The target is a DUF1871 family protein from Xanthomonadaceae, possibly a single domain of it. Its site is formed by two loops and the helices beside them.

Target sequence: MSGRPRRSQAELRRAVGEVLHYLWDPIGVADVPDARSEYDAYADRIFAMLVHGSSERDIATALQDIAQQQMGLHGTEPHADRIARTLTAWREAAPGQE

Starting antibody Fv: VH: EVQLVESGGGLVQPGGSLRLSCAASGFTLSYIWMHWVRQAPGKGLEWVASILAKGNYPYYADSVKGRFTISADTSKNTAYLQMNSLRAEDTAVYYCARVSGGPGSPRGSGFGYWGQGTLVTVSS VL: DIQMTQSPSSLSASVGDRVTITCRASQDTYSPLAWYQQKPGKAPKLLIYSDDNLQSGVPSRFSGSRSGTDFTLTISSLQPEDFATYYCQQFNGPTHKLTFGQGTKVEIK

Structure prediction before any mutation:
């Protein structure tokens, strides 16, 4: 338990940040350099959920809820599903798992 | 129902100023890119400016940089285009527009919602 | 700067004809392209987004395609209500440049 590599968690956190910024990007700021941090708080939340074993469906629901409740966006469910699938795949492939 | 309504157009002398408004309803504009597109009489469409109100990220066509300022007031759900140092070639119908799609759609392409336009005439 | 060259500038066709309108980008940006229809005195109406996706409510006789820097709008069987001017539009994210073609006027014989 205590032997889980910190490099694996750091790599997963970076991957979450990249997925949210470049692939999820519900407000369309992926190519806006000054907007690099717009999703940082959401990335922290999603990362924590992944580390604690949340299911793909739970991740998708969280993404949908953020887009709707924080950003006022609708019709986000299929996009959130795709992003949740990507995030859980990266969790399973993260380097440093033994 | 999503609606966009432009206002503030009119007749102005060269060198003058006007402020256009784009009142949005049926959605909250805070996290939606808003665009101004103009069309000179008998001519094609020309992009003018874009803004995302959240974080205030404005962009401008080269032909208007330094003269026009795009802004948004989220409390009024309204985008603005402040036009200064107006020239005859700025004469056009000005439209505001936004993309059709939700999250993951291209932010600057595929405008499914347009206002009816407001005419700006710059003439001596 | 990326230029969009739209052709032809105008065309005449009969009801039922297949009509093809082309936009060419001066550089390959891999950026999505949209097509619009505009009738006199009206705002533009979106037909196609992201190269080949049909906007909701648009008749299936409209289609879009891409080959490199060449983009095509096709009307498979022209109808009387398709009399309009058509514009392509590309968005380049890294430069934040939105560019419209100069338009193609379609007239019904």
């Amino acid at each position: 338990m205590s032997g889980r590599p910190r490099r694996s968690q750091a790599e997963l956190r970076r991957a979450v940040g990249e997925v949210l910024h470049y692939l999820w990007d519900p407000i369309g700021v992926a190519d806006v350099p000054d907007a690099r941090s717009e999703y940082d708080a959401y990335a922290d939340r999603i990362f924590a959920m992944l580390v604690h074993g949340s299911s793909e469906r739970d991740i998708a629901t969280a993404l949908q809820d953020i887009a709707q409740q924080q950003m006022g966006l609708h019709g986000t469910e299929p996009h959130a599903d795709r992003i949740a699938r990507t995030l859980t795949a990266w969790r399973e492939a993260a380097p440093g798992q033994e | 129902e999503v609606q966009l309504v432009e206002s503030g157009g009119g007749l102005v002398q060269p060198g003058g100023s006007l402020r256009l408004s784009c009142a949005a309803s049926g959605f909250t504009l805070s996290y939606i890119w808003m665009h101004w597109v103009r069309q000179a009489p008998g001519k094609g469409l020309e992009w003018v400016a874009s803004i995302l109100a959240k974080g205030n990220y404005p962009y401008y066509a080269d032909s208007v940089k330094g003269r026009f300022t795009i802004s948004a007031d989220t409390s009024k759900n309204t985008a603005y285009l402040q036009m200064n140092s107006l020239r005859a070639e700025d004469t056009a119908v000005y439209y505001c527009a936004r993309v059709s799609g939700g999250p993951g759609s291209p932010r600057g392409s595929g405008f499914g919602y347009w206002g009816q336009g407001t005419l700006v005439t710059v003439s001596s | 700067d990326i230029q969009m060259t739209q052709s032809p500038s105008s065309l005449s066709a009969s009801v039922g004809d297949r009509v093809t309108i082309t936009c060419r980008a001066s550089q390959d940006t891999y950026s999505p392209l949209a097509w619009y229809q505009q009738k006199p005195g009206k705002a533009p109406k979106l037909l196609i987004y992201s190269d080949d996706n049909l906007q909701s409510g648009v008749p299936s006789r409209f289609s879009g395609s891409r080959s490199g820097t060449d983009f095509t709008l096709t009307i498979s069987s022209l109808q009387p209500e398709d009399f309009a001017t058509y514009y392509c539009q590309q968005f380049n994210g890294p430069t934040h440049k939105l560019t419209f073609g100069q338009g193609t006027k379609v007239e019904i014989k």

Binder residues carry HC (heavy chain) or LC (light chain), and residues without a prefix belong to the target. Numbering is sequential along each chain. All structures and binding changes here are computed by a model, not measured.

In the starting design, HC Y31 lies against I27 and M71, and HC L52 against I27. HC W33 hydrogen-bonds to the backbone of I27 and G28, HC K54 and HC Y57 engage E38, and HC R107 forms a salt bridge with D31. Each trial modifies the current lead, initially this design, and is compared with it.

Trial 1 combines HC G102→Y and HC P103→A in CDR-H3 and is predicted to strengthen binding. The glycine only grazes H74, whereas the tyrosine rests against P26, T76 and H79 and hydrogen-bonds to H79 and the W24 backbone. The alanine gives up the proline's contacts with T76 and H79. The tyrosine plausibly more than replaces them, although neither substitution is isolated. Both are carried forward.

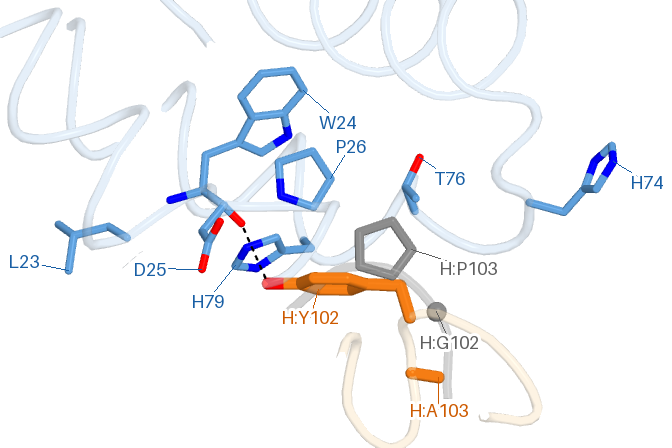
HC G102→Y and HC P103→A near W24, P26, T76 and H79, with old side chains gray, new ones orange and target residues blue. These views use one predicted model apiece and draw its polar contacts as dashes; a bond that most other predictions lack is treated as absent in the text.

Trial 2, HC L52→M with LC G93→K, gives a large predicted loss. The methionine in CDR-H2 keeps I27 and reaches V29, while the lysine in CDR-L3, like the glycine, hardly meets D31. Elsewhere, HC W33 loses its G28 hydrogen bond and V32 contact, and HC K54 its salt bridge to E38. The longer methionine may unsettle these neighbours. Neither substitution is kept.

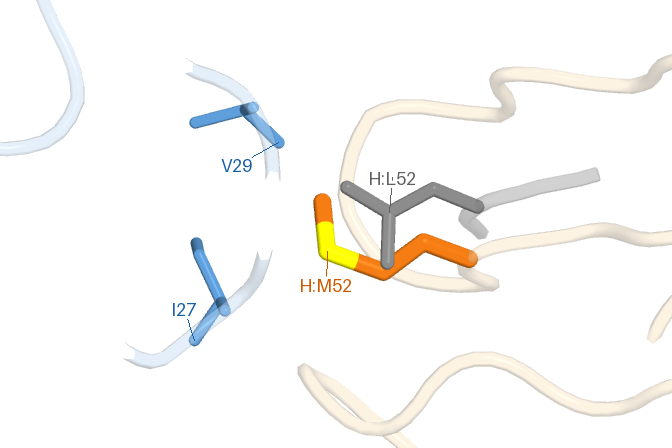
HC L52→M beside I27 and V29.

With HC Y102→K and LC G93→H in trial 3, the modelled interaction gets much weaker. The lysine merely brushes H74, surrendering the tyrosine's packing and hydrogen bonds. The histidine gains a hydrogen bond to D31, HC Y31 reaches Q70 and HC A103 reaches H79, but these apparently do not compensate. The current lead stands.

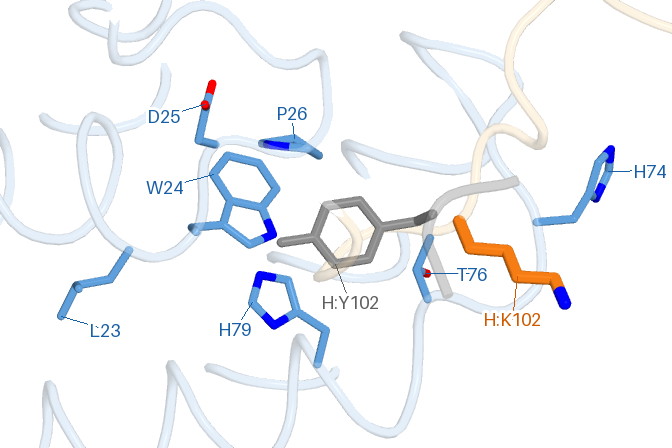
HC Y102→K among W24, P26, H74, T76 and H79.

Trial 4 introduces HC Y31→M and HC Y102→H, and the variant is far less likely to bind, by the model. No reliable bound structure emerges, so the new contacts are unknown. Removing tyrosines from both the I27/M71 patch under CDR-H1 and the P26/T76/H79 patch may cost too much packing. The pair is dropped.

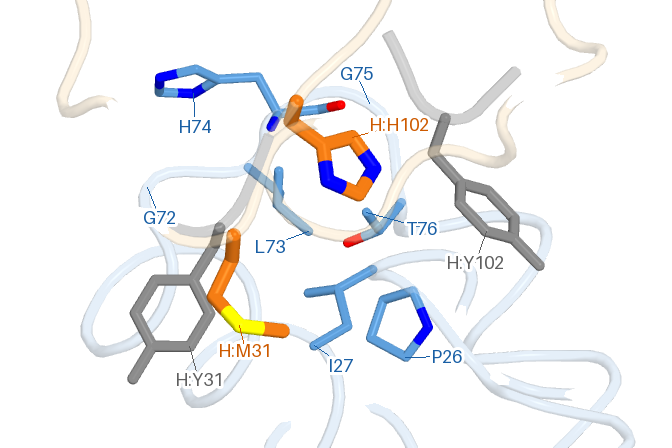
HC Y31→M and HC Y102→H laid onto the earlier design's pose, near P26, I27, H74 and T76.

In trial 5, HC I32→L and HC Y57→F are predicted to weaken binding greatly. The leucine in CDR-H1 settles against L73, which the isoleucine only skims. The phenylalanine in CDR-H2 still covers V32, D34 and A35 but lacks the hydroxyl that bonds to E38. Depriving that carboxylate of a partner is a likely cause, though the pairing leaves this unproven. Neither is retained.

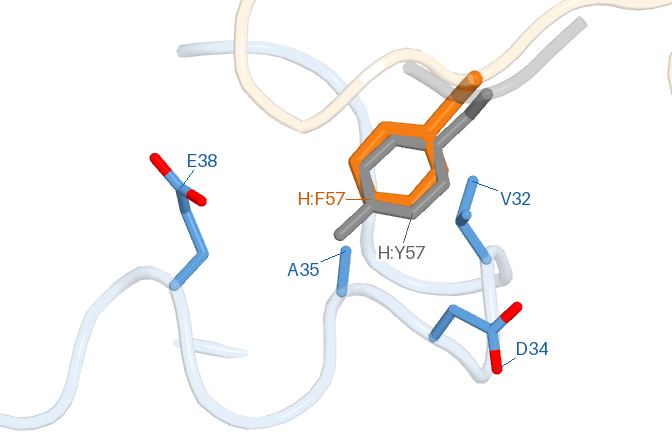
HC Y57→F with V32, D34, A35 and E38.

Trial 6 tests LC G93→K alone, and predicted binding is essentially unchanged. Contact with D31 stays marginal, while HC Y31 gains Q70 and HC Y102 loses its bond to W24. The substitution is not adopted, but its neutrality suggests that the loss in trial 2 depends on HC L52→M.

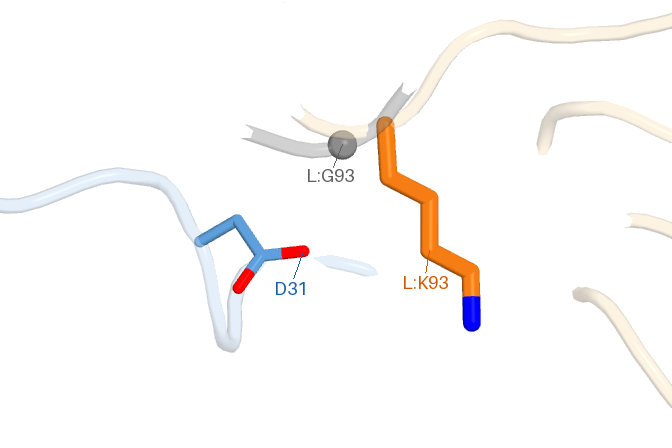
LC G93→K next to D31.

Trial 7, LC H96→N in CDR-L3, yields a predicted gain. The asparagine preserves the histidine's hydrogen bond to the D31 backbone but sheds its packing against D31 and V32. The contacts alone do not explain the gain; perhaps a compact amide makes the same bond with less crowding. This variant becomes the current lead.

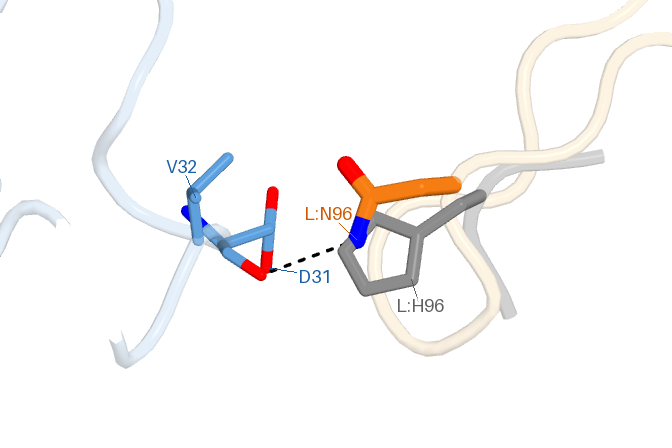
LC H96→N beside D31 and V32.

HC Y59→E, in trial 8, leaves the design far less likely to bind, by the model. This CDR-H2 tyrosine has only slight contact with V32, yet the variant cannot be placed with confidence. Added negative charge may be unwelcome near a surface bearing D31, D34 and E38, or the ring may support neighbouring binder residues. The tyrosine stays.

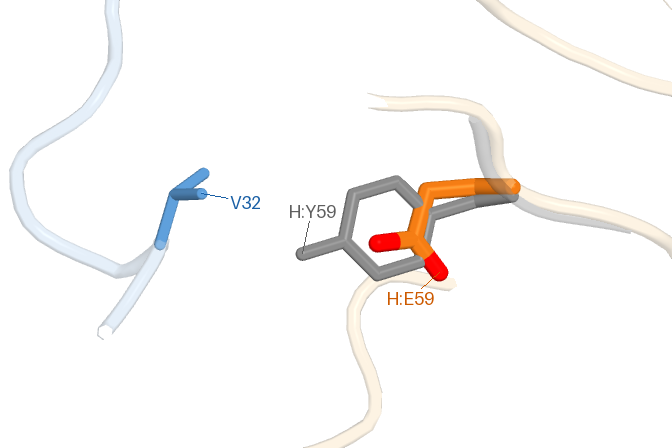
HC Y59→E laid onto the earlier design's pose, near V32.

Trial 9 makes LC N96→Y, and the modelled interaction becomes much weaker. The bond to the D31 backbone disappears, and the tyrosine finds no lasting contact, although HC R107 gains a salt bridge with D31. The bulky ring probably cannot put a donor where asparagine or histidine can. The asparagine remains.

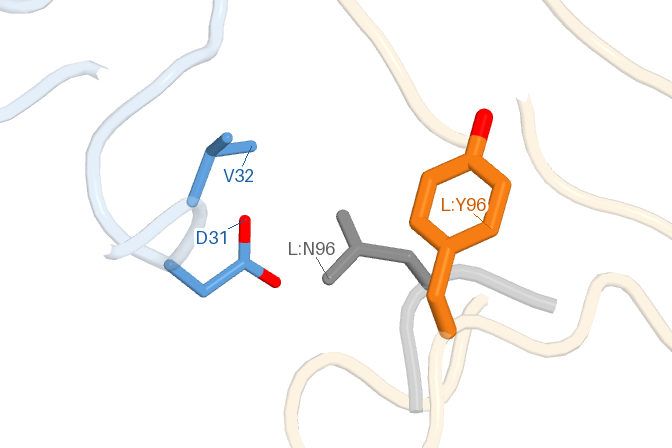
LC N96→Y with D31 and V32.

In trial 10, HC G55→S produces a large predicted loss. The glycine sits at the fringe of E38, and the serine variant has no dependable bound arrangement. So little contact does not explain the result, but glycine may permit a CDR-H2 turn that positions HC K54 and HC Y57. The serine is discarded.

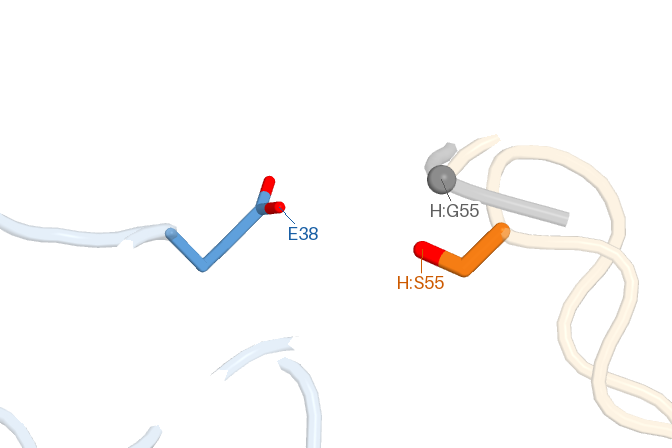
HC G55→S near E38.

Trial 11, HC W33→A, is predicted to weaken binding sharply. The CDR-H1 tryptophan bonds to the backbone of I27 and G28 and leans on V32; without it, the model finds no convincing complex. A methyl group offers neither the indole's donor nor its broad surface, which suggests that the tryptophan is an anchor. It is retained.

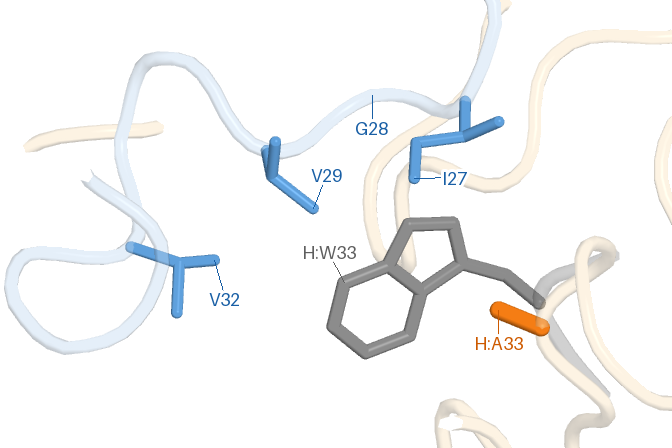
HC W33→A laid onto the earlier design's pose, with I27, G28, V29 and V32.

With LC G93→P in trial 12, the modelled interaction stays about as strong. The proline makes fuller contact with D31 than glycine does, and HC Y57 adds packing against E38. These additions bring no evident benefit, and the current lead is unchanged.

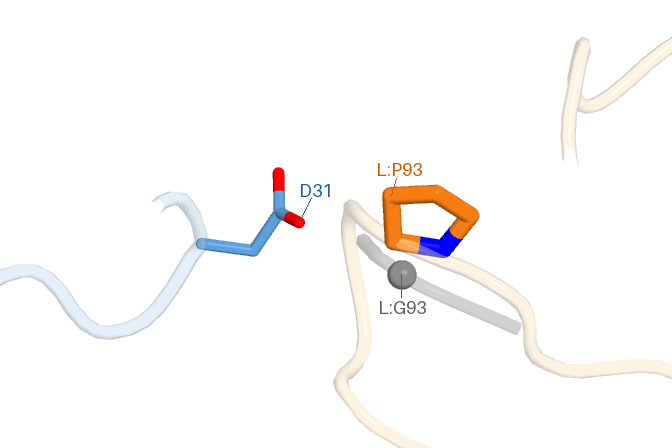
LC G93→P beside D31.

Trial 13 pairs HC Y31→L with HC W33→N, for a large predicted loss. Both aromatic residues of CDR-H1 that cover I27, M71 and V32 are replaced, and no trustworthy structure results. Asparagine is probably too short to reproduce the tryptophan's backbone bonds, consistent with trial 11, but the leucine may also contribute. Both are rejected.

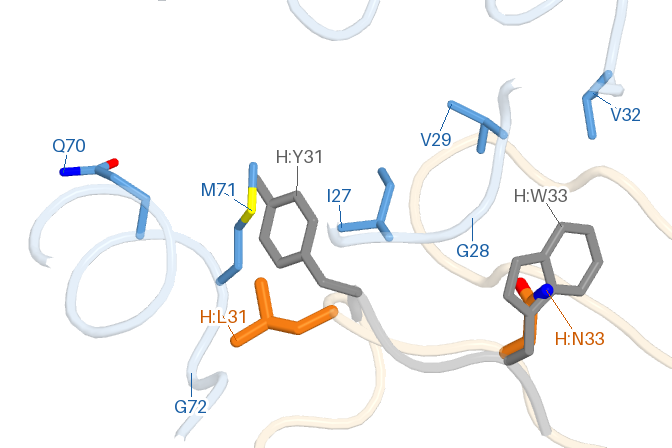
HC Y31→L and HC W33→N laid onto the earlier design's pose, near I27, G28, V32 and M71.

Trial 14 joins HC I32→L and LC G93→K, making the design more likely to bind, by the model. The leucine contacts L73, as the isoleucine also does by this stage. The lysine now lies against D31, and HC Y57 gains packing on E38. A better fit at L73 and a positive charge near D31 may both help, although the lysine alone is neutral in an earlier background. Both enter the current lead, and the leucine's acceptance here points to HC Y57→F as the likelier liability in trial 5.

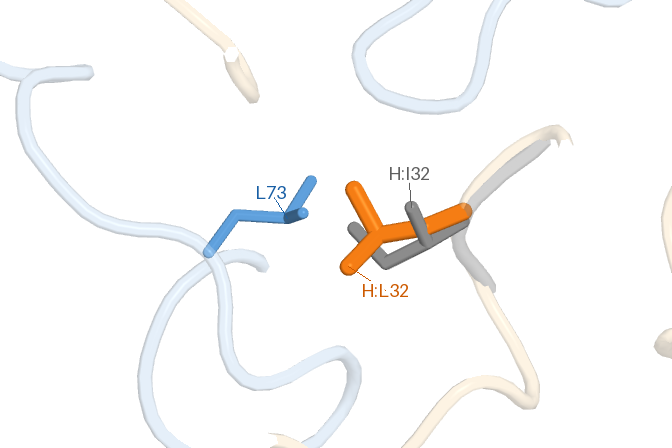
HC I32→L next to L73.

In trial 15, HC Y102→R is predicted to strengthen binding. The arginine leaves the tyrosine's contacts with P26, T76 and H79 and lies along H74. HC G101 and HC A103 gain main-chain hydrogen bonds to the H74 backbone, and HC A103 also meets L73. This backbone pairing probably matters more than charge, since lysine, tested with another substitution in trial 3, does not produce it. The arginine is carried forward.

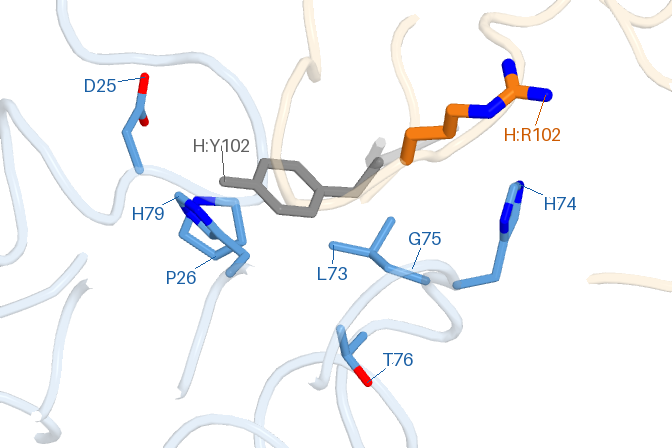
HC Y102→R among P26, L73, H74, T76 and H79.

Trial 16 applies HC S100→R and HC A103→V, and the modelled interaction gets far weaker. In the current lead, both positions hydrogen-bond to H74, and the alanine fits against L73 and T76. The variant's placement is uncertain, but larger side chains could plausibly hold CDR-H3 away from this loop. Either substitution may be responsible, and neither is kept.

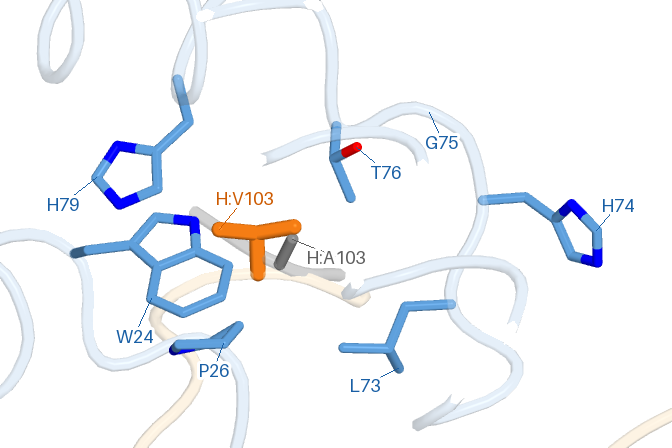
HC A103→V near L73, H74 and T76.

The best design overall comes from trial 15. It carries HC I32→L, HC G102→R, HC P103→A, LC G93→K and LC H96→N, with a confidently modelled interface and a large predicted gain over the start.

Final sequence: VH: EVQLVESGGGLVQPGGSLRLSCAASGFTLSYLWMHWVRQAPGKGLEWVASILAKGNYPYYADSVKGRFTISADTSKNTAYLQMNSLRAEDTAVYYCARVSGRAGSPRGSGFGYWGQGTLVTVSS VL: DIQMTQSPSSLSASVGDRVTITCRASQDTYSPLAWYQQKPGKAPKLLIYSDDNLQSGVPSRFSGSRSGTDFTLTISSLQPEDFATYYCQQFNKPTNKLTFGQGTKVEIK

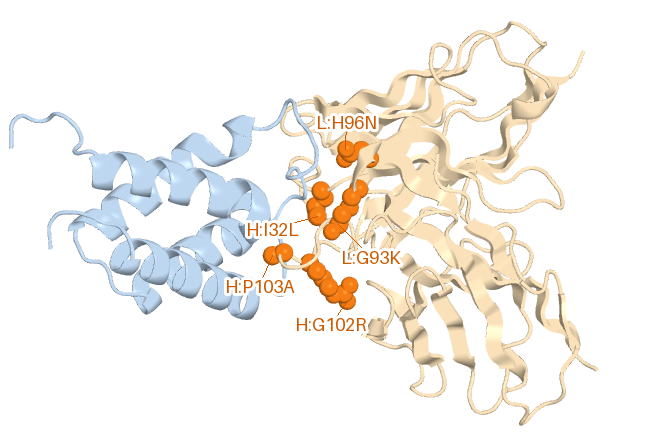
The whole final complex, with the target pale blue, the binder pale orange and side chains that differ from the start as orange spheres.

The predictions favor a binder that hydrogen-bonds to the backbone of both target loops while covering their nonpolar side chains. Around I27 to V32, this means tryptophan at HC 33, supported by tyrosine at HC 31, leucine at HC 52 and a compact asparagine at LC 96. E38 appears to want a hydroxyl from tyrosine at HC 57 and a counter-charge from lysine at HC 54. Along L73 to T76, the favored arrangement is arginine at HC 102 flanked by small residues at HC 100, 101 and 103, with leucine at HC 32 nearby. LC 93 is more permissive, accepting glycine, proline or lysine. The predictions argue against shrinking the aromatic anchors, replacing glycine at HC 55, placing an acid at HC 59 or putting a bulky ring at LC 96. Less certainly, because the evidence comes from paired substitutions, they also disfavor methionine at HC 52, phenylalanine at HC 57 and added bulk around HC 102.